Redesigning a minibinder for a Pseudomonas phage tail fiber protein

The target is a Pseudomonas phage tail fiber protein, possibly a single domain of it: MSAAVTLDSLTYYLSNQAIASRPTAWTVSLHSAAPGVDGIANELAYSGYARRAVVFDFDDSAPAAPFASNTADLTFPAPGTDQTVTHVVVWGGSVPLVIQALRDPKTLPAGVDAILAAGELIIGGTN

The starting minibinder is: SSREFLIMIIEFSIILLLIFYGKKDKKAQEYIKKKEKLLKNVDKLSDKEIKEKIKELQEFAQKNFFIEIKKLKFKQ

The predicted pose of the binder on its target:
């Protein structure tokens, strides 16, 4: 079975579902531990925390290492206490599209805004 | 219903994997085959079994795909 046949199957599936109900606004949530199969558990809850809208740009210029990255800064307002982030969920509406542990966990220090600058949130295949 | 939501998780969890599609990503193709097999048999599974299978798909994705925050900037 060729890659072209696989592409056609995926394109059909996405077209049938994505056109009719494709999420047009994606968001990112941050989690201090595993979110569970529905993406909900362990989301950060500090005062001022909210999921941030995200748009991904897709870079396939290096055929062996395609990746997606955020097109604009994502700002998480200053927490009152240090927050540990071990997992991220990308949402389409209420549906978790990606639930993944970060390659390297991060800390949001108390008292400062944390900014995921454009290009700094990366989704890719095979480490 | 909760079962329908679980099925939606299975169906739509592939969207970001399809972003890598045009590059012959074998692990993305393997994930898609696992998802399709699960959807084909989902009517024979309990809600608990569906959650277990979703967890297996998520573990496969965790092993074969990554998400990374390269750098955080901080502003007072």
């Amino acid at each position: 079975m060729s890659a072209a046949v696989t592409l056609d199957s995926l394109t059909y599936y996405l077209s049938n579902q994505a056109i009719a109900s494709r999420p047009t606004a994606w968001t990112v949530s941050l989690h201090s531990a595993a979110p569970g199969v529905d993406g909900i558990a362990n989301e950060l809850a500090y005062s001022g925390y909210a999921r941030r809208a995200v748009v991904f740009d897709f870079d396939d210029s290096a055929p062996a290492a395609p990746f997606a990255s955020n097109t604009a800064d994502l700002t998480f307002p200053a927490p009152g206490t240090d927050q540990t982030v071990t997992h991220v969920v990308v949402w389409g509406g209420s549906v978790p599209l990606v639930i993944q542990a970060l390659r390297d966990p991060k800390t949001l220090p108390a008292g400062v805004d944390a900014i995921l600058a454009a290009g700094e949130l990366i989704i890719g295949g095979t480490n | 219903s909760s079962r329908e939501f679980l099925i939606m998780i299975i169906e739509f969890s592939i969207i970001l994997l399809l972003i890598f599609y045009g590059k012959k990503d074998k692990k993305a193709q393997e994930y898609i085959k696992k998802k399709e097999k699960l959807l084909k048999n989902v009517d024979k599974l309990s809600d608990k079994e569906i959650k277990e299978k979703i967890k297996e798909l998520q573990e496969f994705a965790q092993k074969n795909f990554f998400i990374e925050i390269k750098k955080l900037k901080f502003k007072q």

All structures and effects on binding described here come from computation, not experiment.

In the first round, the I9K and K24P swaps are predicted to reduce affinity sharply, so the starting design remains the template, the design we build on. Binder Ile9 rests against target Asp38 and Pro96, while Lys24 makes no lasting contact. The variant cannot be placed reliably, and either a charge at a packing site or a stiffened loop could be responsible.

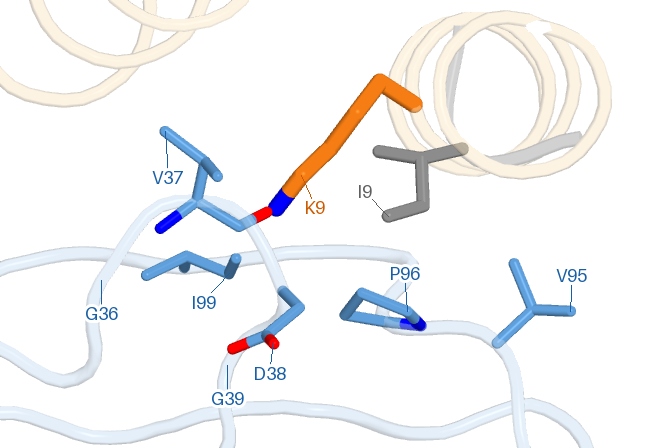
I9K laid onto the template's pose near target Asp38 and Pro96, with the old side chain gray, the new one orange and target residues blue. In every panel, a dashed line is a polar contact in that particular model; the text follows the consensus of the predictions, so the two can differ.

Swap in F65Y and E68K and the binder is expected to end up much weaker. Binder Glu68 forms a salt bridge with target Arg103, which a lysine cannot make, and Tyr65 lacks the phenylalanine's contact with target Gly125. The pose also shifts. Charge reversal is a plausible cause, though the swaps cannot be separated.

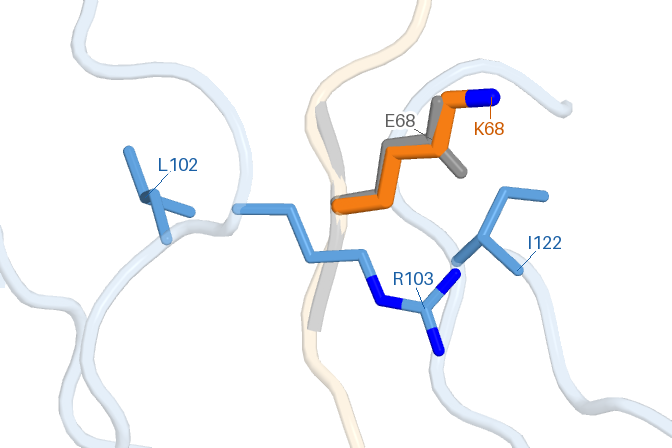
E68K beside target Leu102, Arg103 and Ile122.

In the calculations, F12V with F74N appears to compromise binding. Binder Phe74 covers target Pro109, Val112 and Ala114, and the small, polar asparagine gives up Ala114. Val12 settles against target Leu97 as the pose moves, but that may not make up for uncovering a hydrophobic patch.

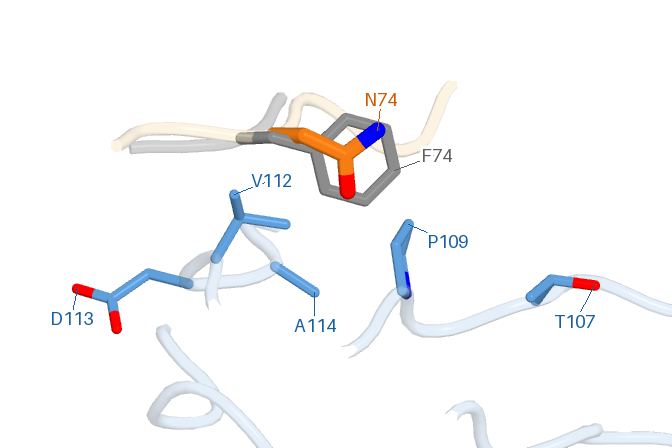
F74N beside target Pro109, Val112 and Ala114.

Relative to the template, F65Y with I67Q is predicted to bind far worse. Binder Ile67 sits among target Val88, Leu102, Leu121 and Ile123, where a glutamine amide would probably shed water with little in return. The variant has no reliable pose, so this reading rests on the old contacts.

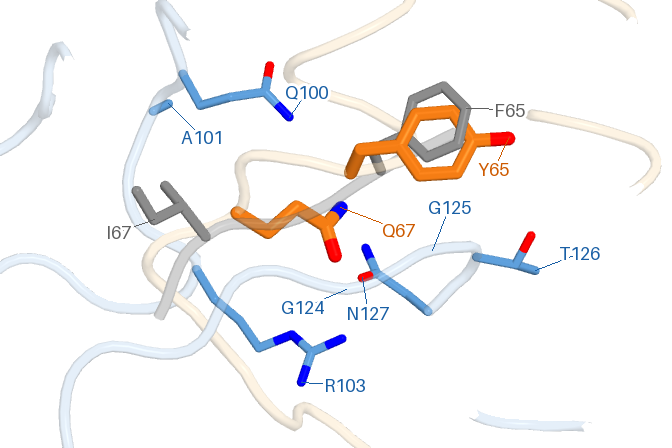
I67Q and F65Y laid onto the template's pose near target Gln100, Arg103 and Gly125.

Together, the F5Q, M8L, F66Y and F74Y swaps greatly enhance predicted affinity, and this becomes the template. Binder Met8 only grazed target Val95, whereas Leu8 fits against Ile19, Pro23 and Val95. Gln5 also meets target Val95, Tyr66 adds target Thr126, and Tyr74 keeps the old ring's partners. The pose shifts, bringing binder Ile7 onto target Ile19. Better seating of the first helix may explain the gain, but no single swap can claim it.

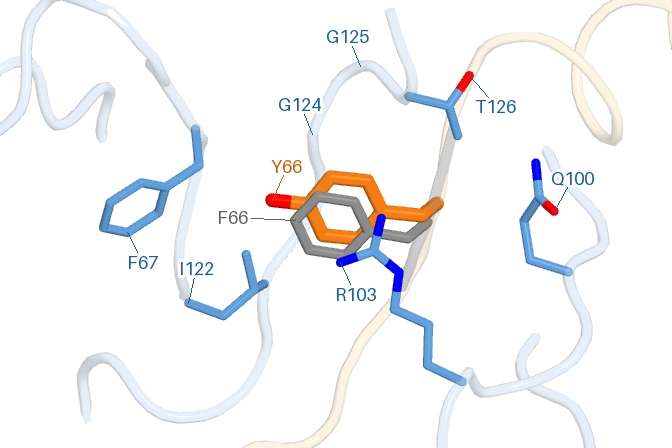
F66Y beside target Arg103, Ile122 and Thr126.

Put in I7V and F20W and the modelled binder comes out much weaker. Binder Phe20 nestles against target Phe67, Ala68 and Ile123 through Gly125, yet tryptophan finds no stable contact, perhaps because it is too bulky. The shorter Val7 also lets go of target Ile19, so both ends of the helix lose support.

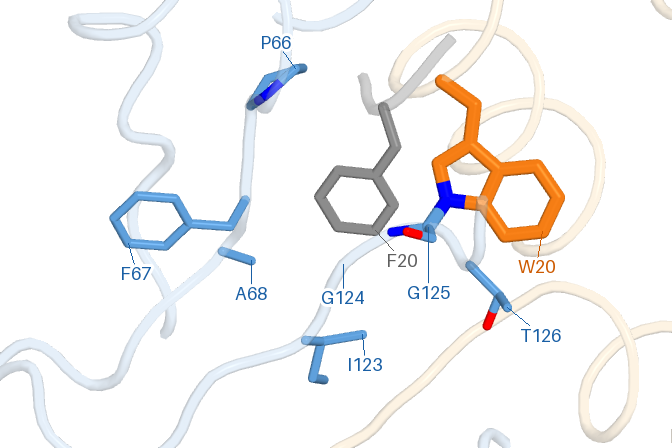
F20W beside target Phe67, Ala68 and Ile123.

As computed, F12V with Q62E appears to weaken binding. In this template, binder Phe12 reaches target Leu7, Trp26, Leu97 and Val98, while valine reaches only Leu97. Binder residue 62 merely brushes the target either way, making the lost hydrophobic packing the likelier explanation.

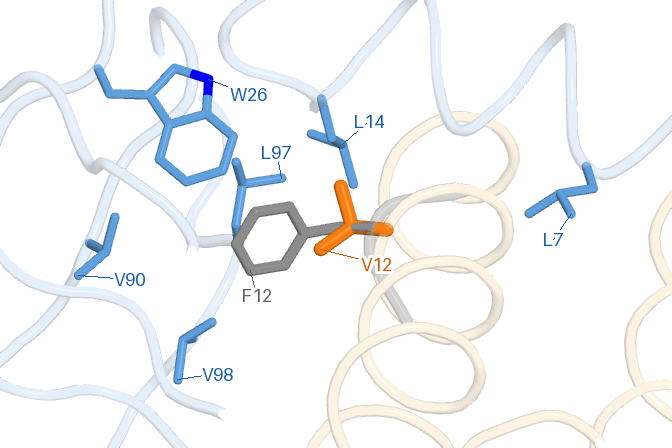
F12V beside target Leu7, Trp26, Leu97 and Val98.

Compared with the template, I9V with Y74R is expected to bind far worse. Binder Val9 loosens its hold on target Val95, and Arg74 keeps target Pro109 and Val112 but loses Ala114, as asparagine did. That patch seems to suit a ring better than a flexible, charged side chain.

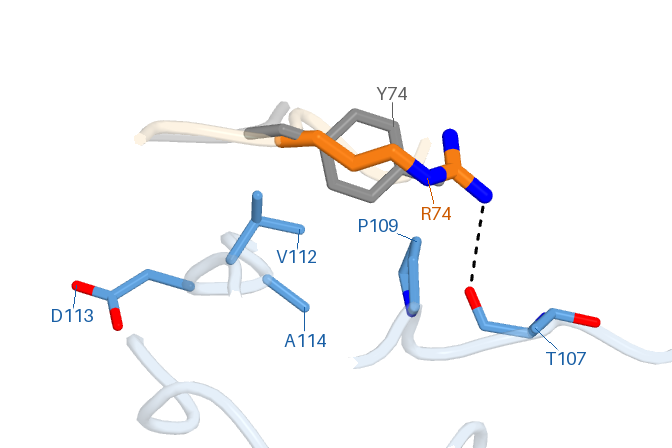
Y74R beside target Pro109, Val112 and Ala114.

The K70Y and K75I swaps reduce predicted affinity. Both binder positions keep their backbone hydrogen bonds, and Ile75 lies on target Ile115 just as lysine did. Tyr70, however, loses target Ile122, suggesting that the lysine's flexible stem fits this surface better than a ring.

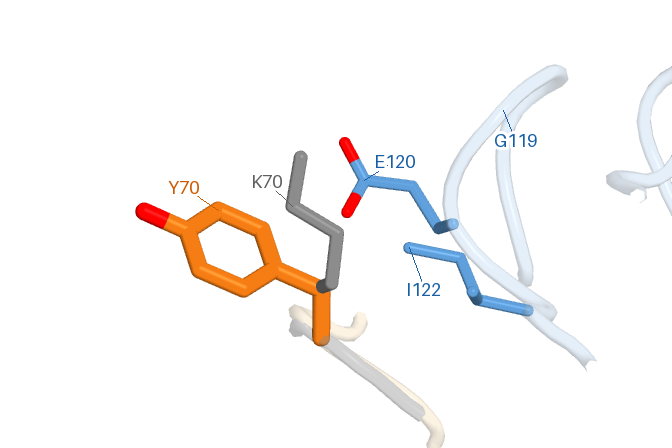
K70Y beside target Gly119, Glu120 and Ile122.

Swap in A61Q and L72I and the binder is predicted to end up stronger, so both join the template. Binder Gln61 retains the backbone bond to target Gln100, and its longer side chain hydrogen-bonds to the backbone of target Leu97 and leans on Val98. Ile72, branched closer to the main chain, adds target Ala114 to Lys106 and Leu116. Either swap could be helping.

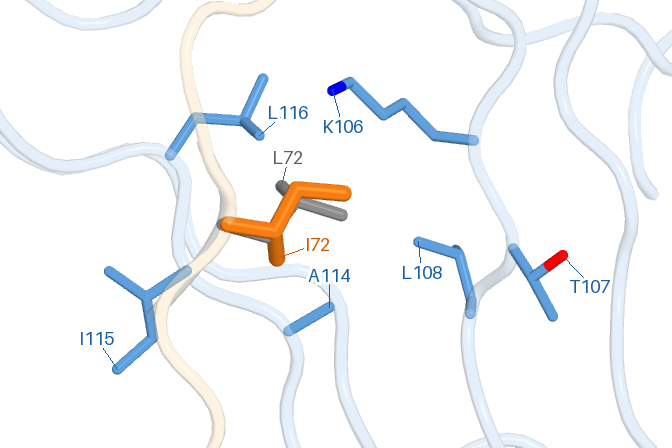
L72I beside target Lys106, Ala114 and Leu116.

In the next round, E11W, F12M, Q62S and Q76A together appear neutral for computed binding, and the template stays. Binder Trp11 trades a salt bridge with target Arg22 for contact with Tyr13 and Leu14, possibly an even exchange. The long, hydrophobic Met12 preserves the contacts with target Trp26, Leu97 and Val98. Binder positions 62 and 76 remain peripheral.

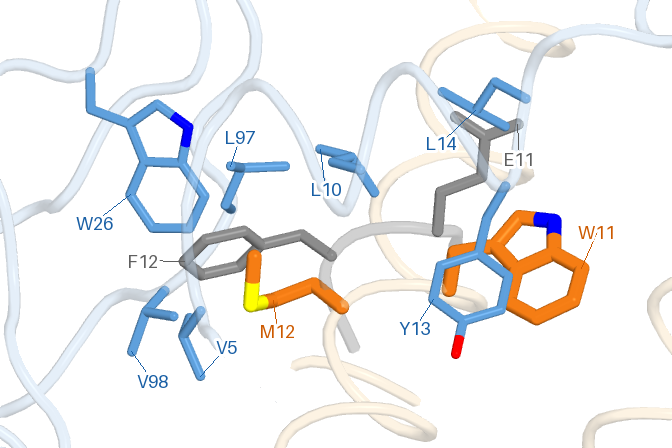
F12M and E11W beside target Tyr13, Leu14, Trp26 and Leu97.

Relative to the template, I19L with K53S is predicted to bind better, and both are carried forward. Binder Leu19 stays on target Phe58 and drops Thr6, while position 53 has no persistent partner before or after. The salt bridge from binder Glu68 to target Arg103 even disappears. The contacts do not explain this gain.

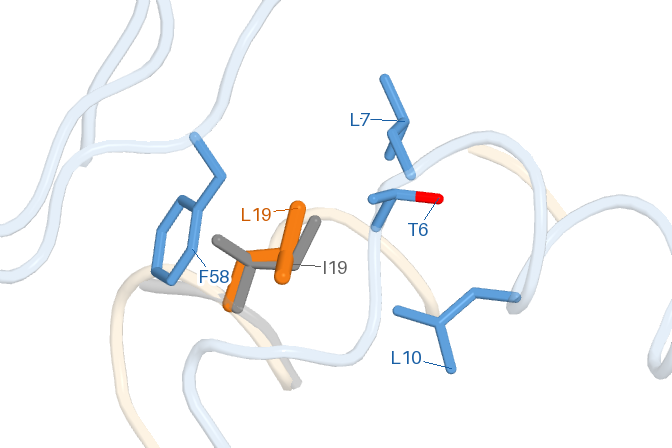
I19L beside target Thr6, Leu10 and Phe58.

The Q61I and Y74F swaps sharply reduce modelled affinity. Binder Ile61 still touches target Val98 but loses the hydrogen bonds to Leu97 and Gln100. Phe74 gains target Leu108 but lacks the hydroxyl that bonded to the backbone of Thr107. Binder Phe20 loses some contact too. Hydrophobic packing apparently cannot stand in for these polar links, though their separate worth is unknown.

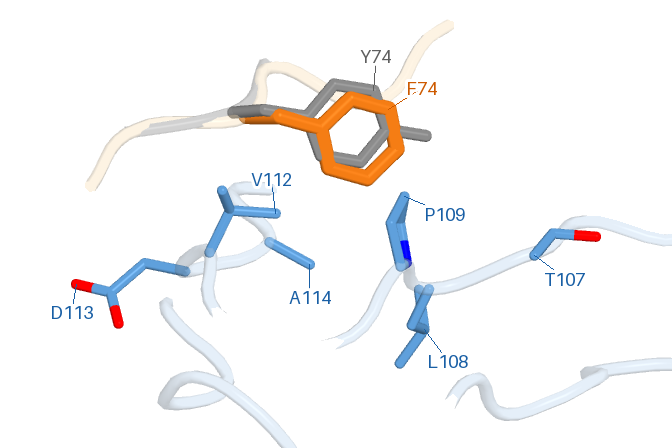
Y74F beside target Thr107, Leu108 and Pro109.

Introduce F12L, F65L, I69V and K75E and the binder is expected to be much weaker. Binder positions 65, 69 and 75 keep their partners, but Leu12 loses target Trp26 and Val98, and the first helix comes away from target Ile19. That points tentatively to position 12, where leucine, like valine, may lack the reach.

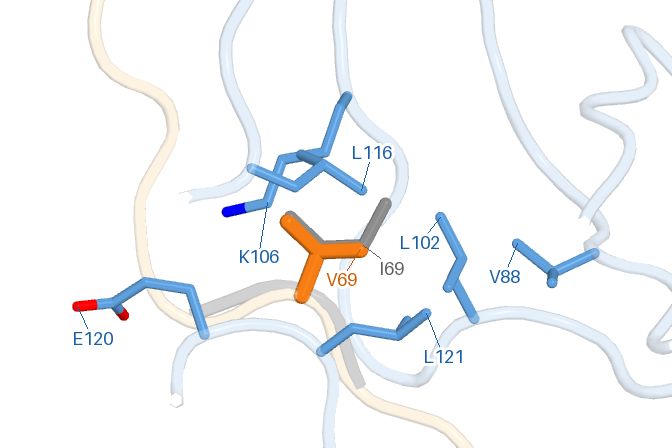
I69V beside target Leu102, Lys106 and Leu116.

By prediction, I9F with K55Y appears to compromise binding severely. Binder Phe9 lies on target Pro96 and Leu97, where isoleucine lay on Val95, and position 55 stays free of steady contact. Binder Gln61 also loses target Val98, and Phe20 its backbone bond to target Asn127. The larger ring at position 9 may disturb the surrounding fit.

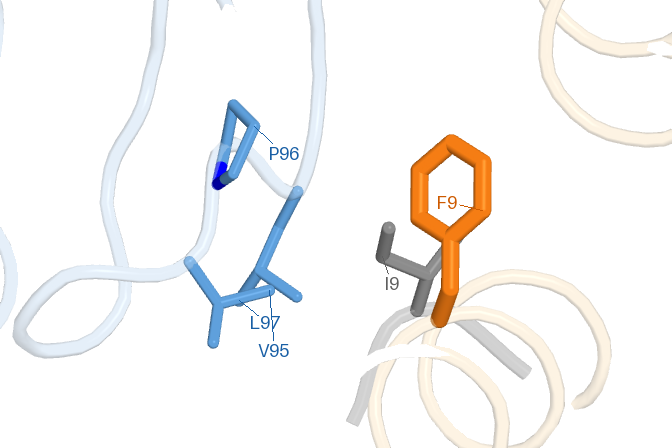
I9F beside target Val95, Pro96 and Leu97.

Against the template, L16K with E68I is computed to bind far worse. Binder Leu16 only skims target Ile123, but Lys16 brings a charge next to the hydrophobic Val98, and the start of the helix loses contacts with target Ile19 and Pro23. Ile68 keeps its backbone pairing with target Ile122 and touches Arg103, so the lysine seems the likelier culprit.

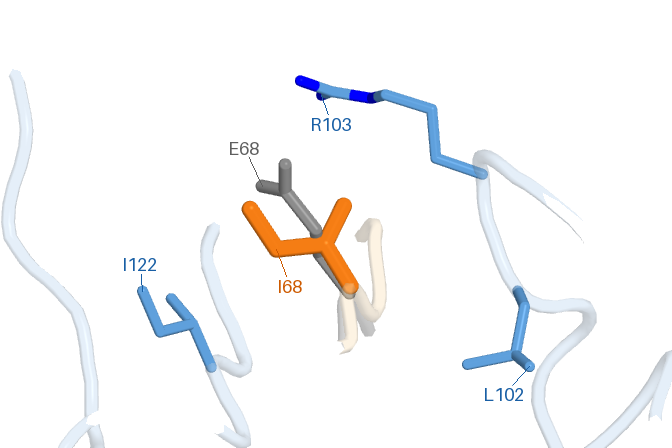
E68I beside target Leu102, Arg103 and Ile122.

The I7V, F65M, Y66E and K70F swaps greatly lower predicted affinity. No dependable pose emerges. In the template, binder Tyr66 spreads across target Arg103, Ile122 and Gly124 through Thr126, a surface glutamate would probably cover poorly. The other swaps also alter interface positions, so the blame may be shared.

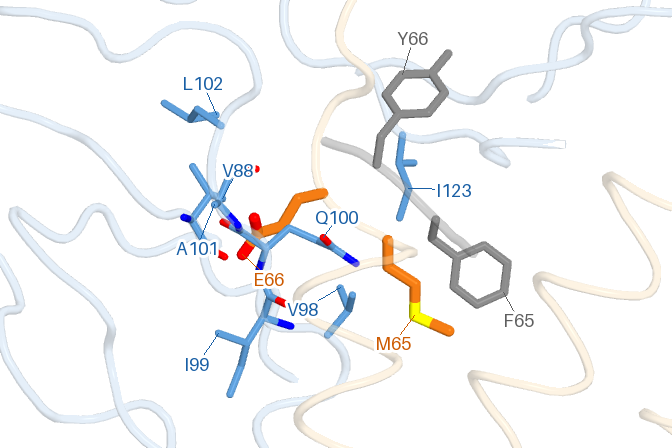
Y66E and F65M laid onto the template's pose near target Gln100, Leu102 and Ile123.

Swap in I7L, E11D, L19M and F20M and the modelled binder ends up much weaker. Binder Asp11 keeps the salt bridge to target Arg22, and Met19 stays on target Phe58. But Leu7 leaves target Gln17 and Ile19, and Met20 loses target Phe58, Ala68 and Ile123, along with the bond to Asn127. Shape, beyond hydrophobicity alone, seems to matter at binder positions 7 and 20.

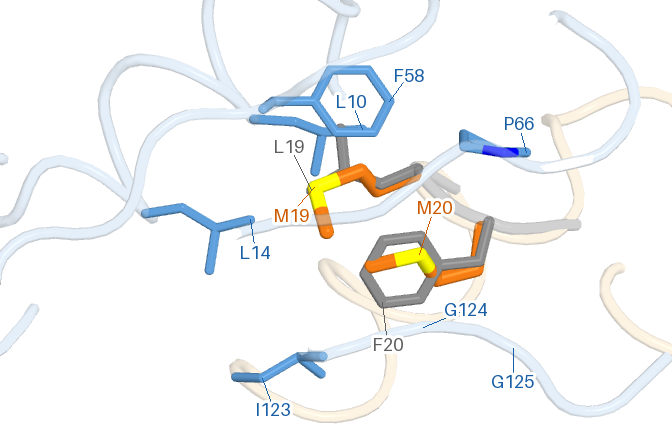
F20M and L19M beside target Phe58, Ile123 and Gly124.

In the calculations, Y66F with I72V appears neutral, and the template is kept. Binder Phe66 loses target Arg103 but holds its other partners, and Val72 touches the same residues as isoleucine. The hydroxyl and the extra methyl group both seem dispensable here.

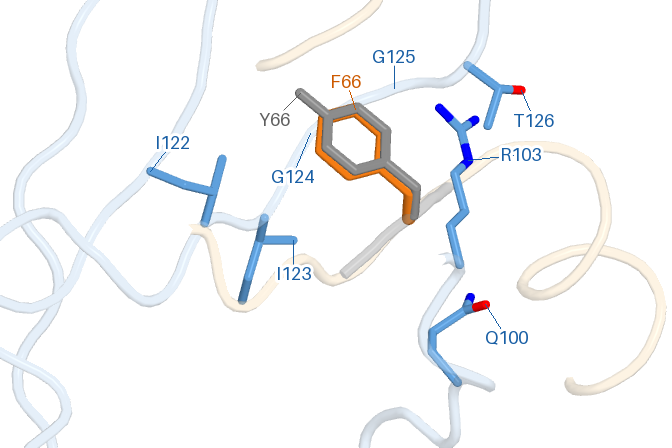
Y66F beside target Arg103, Ile122 and Thr126.

The best design carries F5Q, M8L, I19L, K53S, A61Q, F66Y, L72I and F74Y. It has a confidently modelled interface and is predicted to bind far better than the start.

Its sequence is: SSREQLILIIEFSIILLLLFYGKKDKKAQEYIKKKEKLLKNVDKLSDKEIKESIKELQEFQQKNFYIEIKKIKYKQ

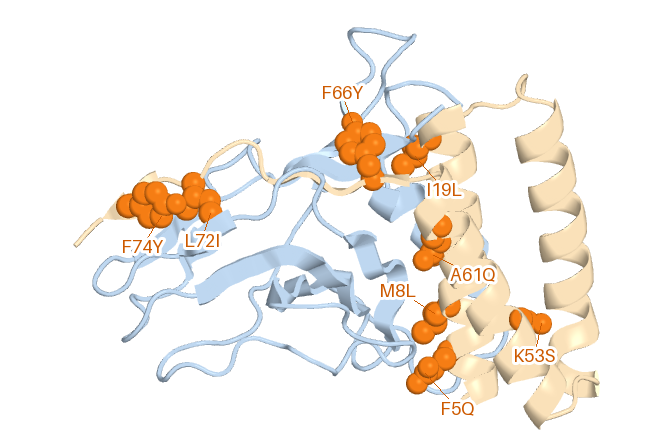
The whole final complex, with the target pale blue, the binder pale orange and side chains that differ from the start as orange spheres.

The predictions favor a binder that pairs its strands with the target's backbone between Asp113 and Thr126 and lays a helix over the neighboring hydrophobic surface. Since every round combines swaps, the preferences at single positions are inferences. Along the binder's strands and their connecting loop, these are an aromatic ring at 66, aliphatic side chains at 67, 69 and 72, lysine at 70, and tyrosine at 74 to cover the target's Pro109 patch and bond to Thr107. Just upstream, glutamine at binder position 61 offers another hydrogen bond to the target's backbone.

On the binder's first helix, the predictions favor isoleucine at 7 and 9 and leucine at 8, around target Ile19 and Val95. They also favor phenylalanine or methionine at 12 to reach target Trp26, leucine at 19 against target Phe58, and phenylalanine at 20 beside target Phe67. They argue against charged or strongly polar replacements at binder positions 9, 16, 66, 67 and 74, shorter side chains at 12, and either a bulkier ring or a flexible chain at 20.